Substitutions in a nanobody against a bacterial macro domain-containing protein

The target is a bacterial macro domain-containing protein: MERHTKIFVFGSNLAGRHGKGAALFARQYHGAINGKGEGFQGASYAIPTKNQKLESLPLEQIKEAANRFKAFAATHPEMLFQVTPIGCGLAGYVPVEIAPMFEGCPDNCELPDEFRKVLERQAFF

The starting nanobody, numbered sequentially rather than by an antibody scheme: QVQLVESGGGLVQAGGSLRLSCAASGSIDGDAVRGWYRQAPGKQRELVAAIIVRIFIIYADSVKGRFTLSRDNAKNTVYLQMNSLKPEDTAVYYCNVVDDEGYWGQGTQVTVSS

All structures here, and all judgments of stronger, weaker or unchanged binding, are computed rather than measured.

Would E101K hurt the binder's grip on the target? Prediction: no, binding should hold steady. In CDR3, E101 has no lasting contact with the target, and lysine only grazes target L24. Reversing a charge this peripheral seems to matter little, and the starting design stays.

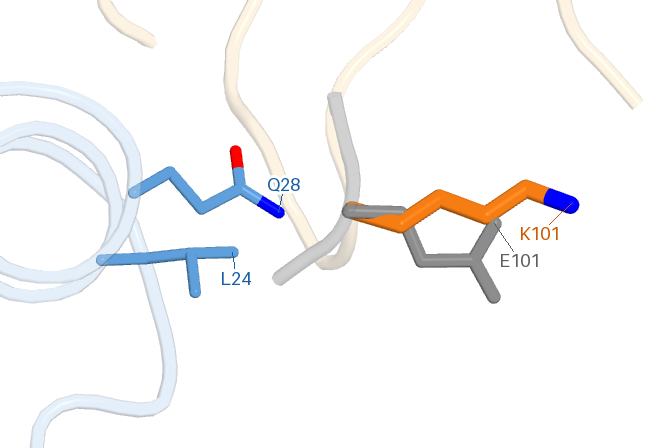
E101K near target L24 and Q28, with the old binder overlaid on the new pose, the old side chain gray, the new one orange and target residues blue. Dashes in these pictures mark polar contacts in a single prediction; the text counts only contacts that most of the models share.

How do D31A and A50V together change binding? Prediction: they erode it. D31 in CDR1 rests against target G89 and L90 and hydrogen-bonds to the L90 backbone, while A50 in CDR2 meets target F25. Alanine cannot make that bond and valine needs more room, but the candidate has no reliable pose, and either could be responsible.

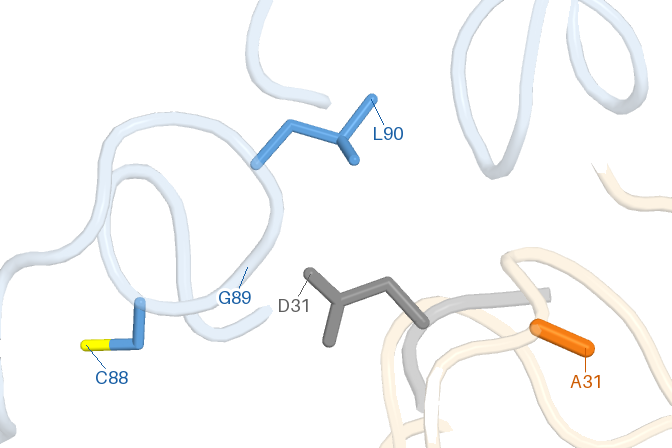
D31A, overlaid on the earlier pose, beside target C88, G89 and L90.

Would I58P with D100I count as affinity maturation? Prediction: no, affinity falls. I58 in CDR2 lies against target F8 and F25, whereas D100 in CDR3 only brushes target G19 and K20. Proline might distort the binder's strand, though the candidate cannot be placed with confidence and the two effects cannot be separated.

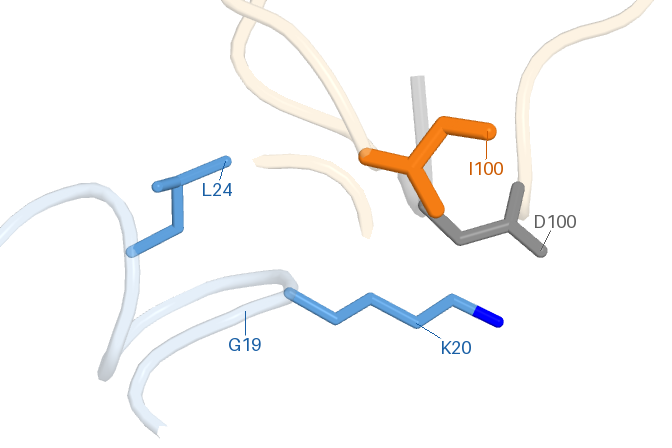
D100I with target G19, K20 and L24.

Briefly, what do D29G and D100P do to binding? Prediction: they impair it. Glycine removes the CDR1 carboxylate that forms a salt bridge with target K20, and proline constrains the CDR3 backbone. Either may explain why no dependable pose emerges.

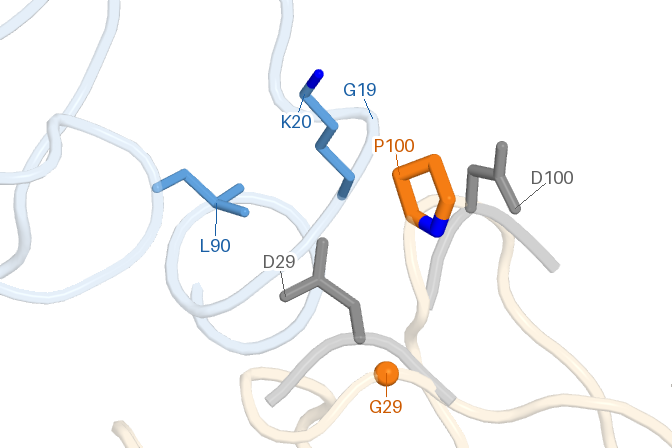
D100P and D29G with target G19, K20 and L90.

Would we regret ordering I52L with V53G? Prediction: probably, as binding gets worse. In CDR2, I52 contacts target F8 and F25, and V53 sits on target P85. Reshaping one side chain and deleting the other plausibly loosens this hydrophobic fit, although the new pose is uncertain.

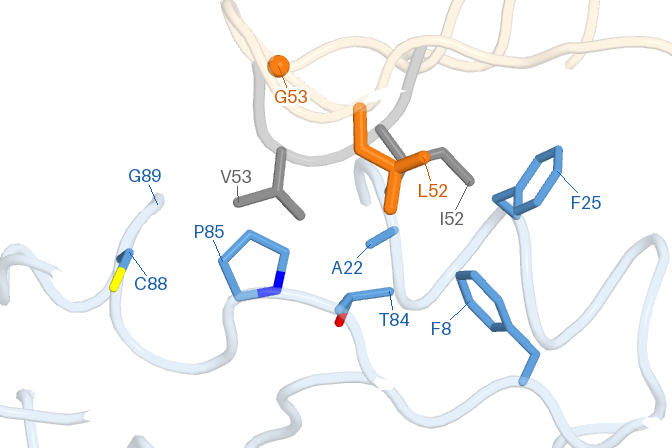
I52L and V53G among target residues including F8, F25 and P85.

Would F56Y with I58M weaken the binder's hold? Prediction: no, it would improve it. In CDR2, tyrosine keeps the old ring's contacts with target T84 and P85 and also reaches P112. Methionine retains target F8 but trades F25 for Q82. Elsewhere, binder Y37 stops packing against target Y29, and binder L47 and A50 ease off target F25. Broader contact between ring and prolines may outweigh those losses, but neither substitution is tested alone. Both are carried forward in the best design so far.

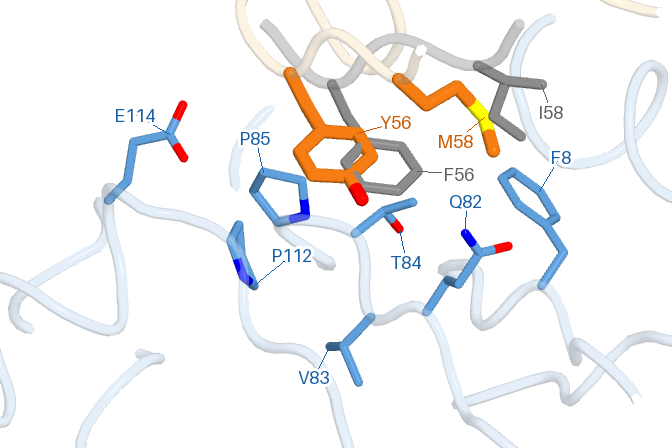
F56Y and I58M with target residues including F8, Q82, T84, P85 and P112.

How does M58L change binding? Prediction: it leaves it about the same. Leucine gives up target F8 and only skims Q82, while binder Y37 regains target Y29. Methionine itself therefore seems dispensable, though it stays in the design.

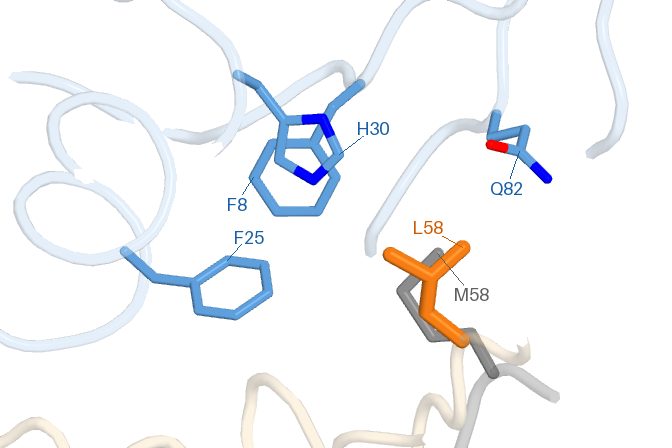
M58L with target F8, F25, H30 and Q82.

Is D31F an affinity-maturing substitution? Prediction: no, affinity drops sharply. Phenylalanine cannot reproduce aspartate's hydrogen bond to the target L90 backbone, and no convincing pose is found. The target loop at G89 and L90 appears to need a small polar partner.

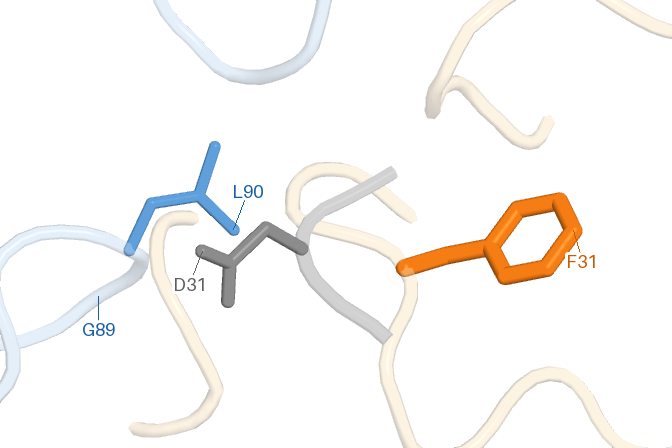
D31F beside target G89 and L90.

What about D31L with E101F? Prediction: binding is severely impaired. E101 now lightly touches target L24 and Q28, while D31 holds the backbone bond that leucine, though similar in size, cannot make. The pose is unreliable, and the other results at position 31 make D31L the likelier cause without isolating it.

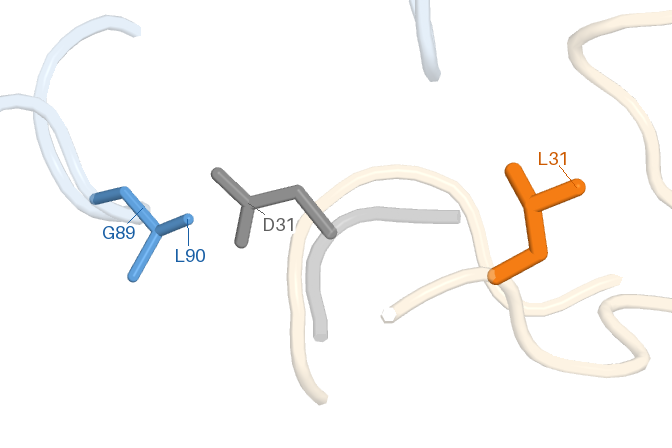
D31L, overlaid on the earlier pose, beside target G89 and L90.

Would we be sorry to have ordered I55T with E101K? Prediction: no, binding improves greatly. In CDR2, I55 presses a hydrophobic side chain against charged target E114, whereas the smaller, polar threonine touches it only lightly. K101 grazes target L24. Binder V33, Y37 and I52 gain contacts with target A22, Y29 and F25, respectively, while binder N96 loses its hydrogen bond to target Y29 and binder W104 its packing there. Since E101K alone is neutral in the starting design, a more compatible neighbor for E114 is a reasonable explanation, though I55T is never tested separately. Both join the best design so far.

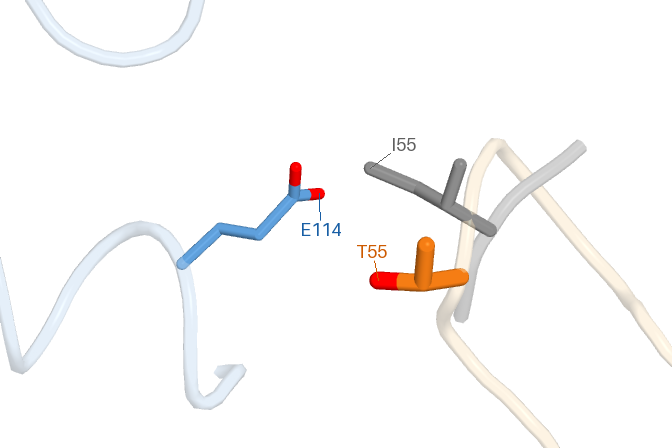
I55T beside target E114.

Would V53E loosen the binder's grip? Prediction: yes, it would weaken binding. Glutamate still meets target P85, and binder M58 gains target F25, but binder R54 loses target C88 and P95, and binder V33 loses target A22. A charge in this largely nonpolar spot may displace CDR2.

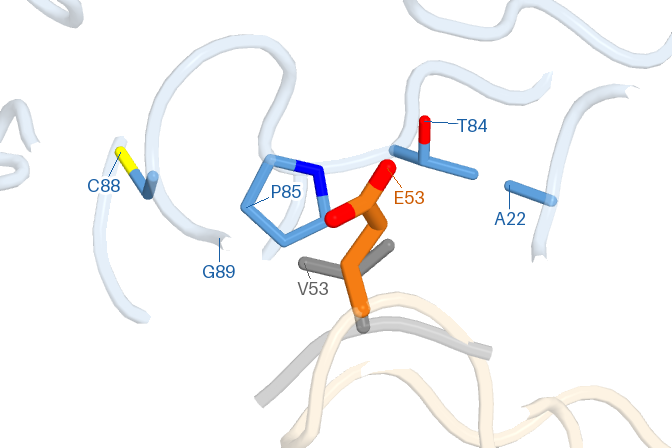
V53E with target A22, T84, P85, C88 and G89.

How does D29N alter binding? Prediction: it erodes it badly. Asparagine has nearly aspartate's shape but no charge, so the salt bridge to target K20 gives way to glancing contacts with K20 and L90. Binder D31 also slips off target G89. This single substitution suggests that the charge helps anchor CDR1.

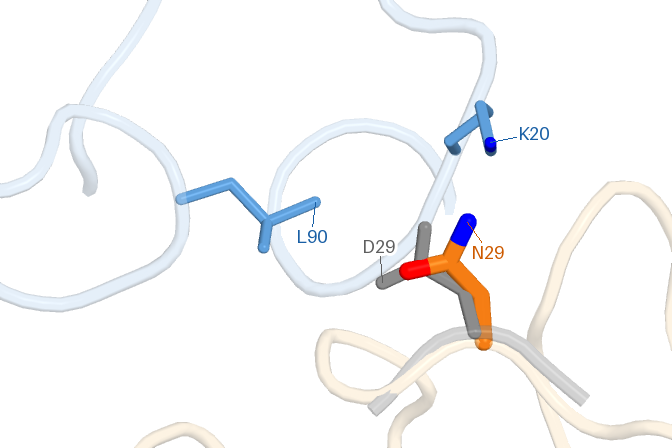
D29N with target K20 and L90.

Would D31W mature affinity? Prediction: no, it lowers it greatly. Tryptophan makes no stable contact in place of aspartate's hold on target G89 and L90. Binder D29 also loses its salt bridge, and binder V33 and V98 lose target A22 and F25, respectively, as if the bulky ring unsettles the wider interface.

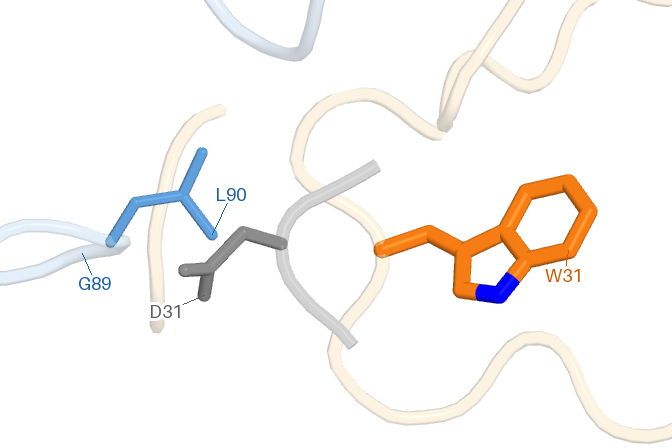
D31W beside target G89 and L90.

In short, what does A50R do to binding? Prediction: it impairs it severely. By now A50 only just reaches target F25. A long, charged arginine probably fits poorly beside that aromatic ring, although there is no trustworthy pose to confirm it.

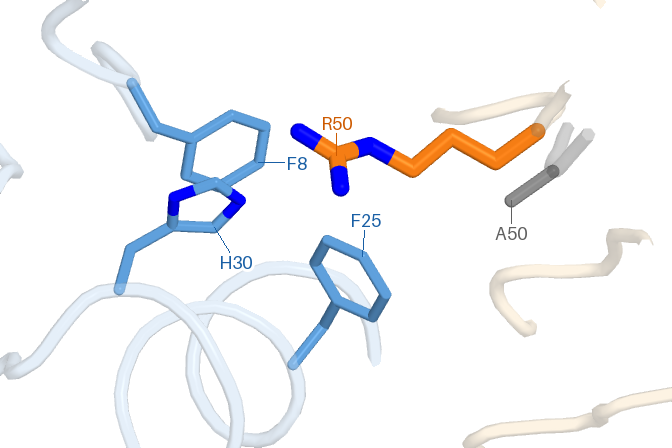
A50R with target F8, F25 and H30.

Is I52L on its own an order we would regret? Prediction: probably, since binding gets much worse. Leucine keeps target F8 and F25 and adds A22, and binder M58 gains target F25. However, binder V33 loses target A22, and binder R54 loses target C88 and P95. Moving the side chain's branch point may disturb its neighbors, but the contacts do not fully explain so large a drop.

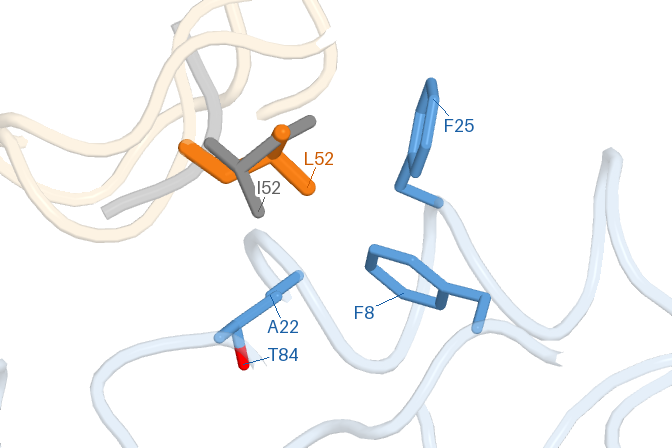
I52L with target F8, A22, F25 and T84.

Would G102D hurt the binder's hold on the target? Prediction: no, it would strengthen it. This CDR3 glycine scarcely reaches target Q28, whereas aspartate hydrogen-bonds to target Q28 and Y29 and lies against the Y29 ring. Binder M58 also gains target F25. A carboxylate seems well suited to the amide and hydroxyl on this helix, and the candidate becomes the best design so far.

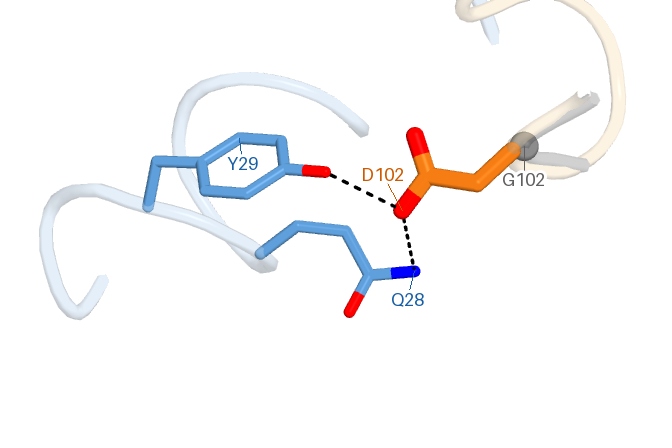
G102D with target Q28 and Y29.

How does V53Y affect binding? Prediction: it erodes it. Tyrosine keeps target P85, adds A22, T84 and I86, and hydrogen-bonds to the target G11 backbone. Yet binder V33 loses target A22, and binder R54 loses target C88 and P95. The same losses accompany V53E and I52L, suggesting that these contacts matter more than the new ones. Valine stays.

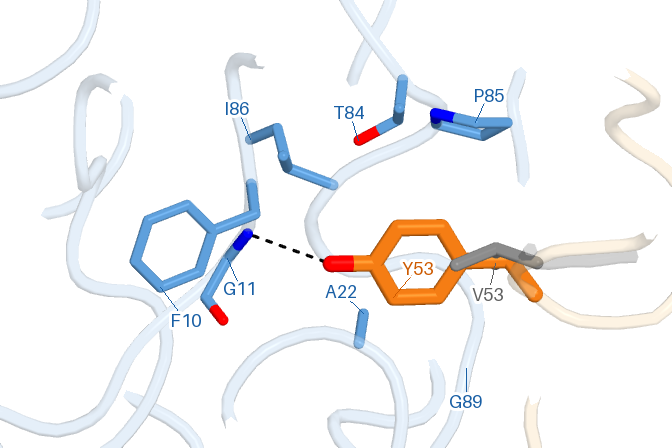
V53Y among target residues including G11, A22, T84, P85 and I86.

The best design overall carries I55T, F56Y, I58M, E101K and G102D, has a confidently modelled interface, and is predicted to bind far better than the start: QVQLVESGGGLVQAGGSLRLSCAASGSIDGDAVRGWYRQAPGKQRELVAAIIVRTYIMYADSVKGRFTLSRDNAKNTVYLQMNSLKPEDTAVYYCNVVDDKDYWGQGTQVTVSS

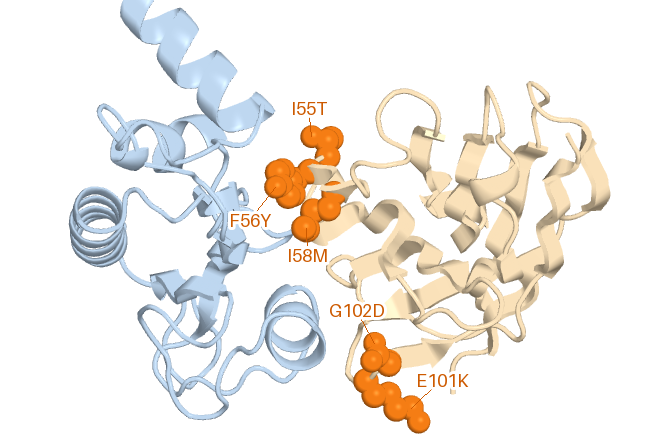
The final complex, with the target pale blue, the binder pale orange and side chains that differ from the start as orange spheres.

What, then, does this target want from a binder? In CDR1, the predictions favor two aspartates: D29 to pair with target K20, and D31 to hydrogen-bond to the target L90 backbone. In CDR2, they favor a small residue at 50 and the beta-branched hydrophobics I52, against target F8 and F25, and V53, against target P85. Position 58 accepts methionine or leucine.

Around that core, the predictions favor side chains with polar groups. Binder D102 bonds to target Q28 and Y29. Binder Y56 covers target T84, P85 and P112, and in the final model binder T55 hydrogen-bonds to target E114 while binder R54 forms a salt bridge with it, although the support for T55 and Y56 comes from paired substitutions.

The predictions argue against neutralizing position 29, making 31 hydrophobic, putting bulk or charge at 50 or 53, and even swapping isoleucine for leucine at 52. A side chain that gains contacts at its neighbors' expense can leave the whole design with weaker predicted binding.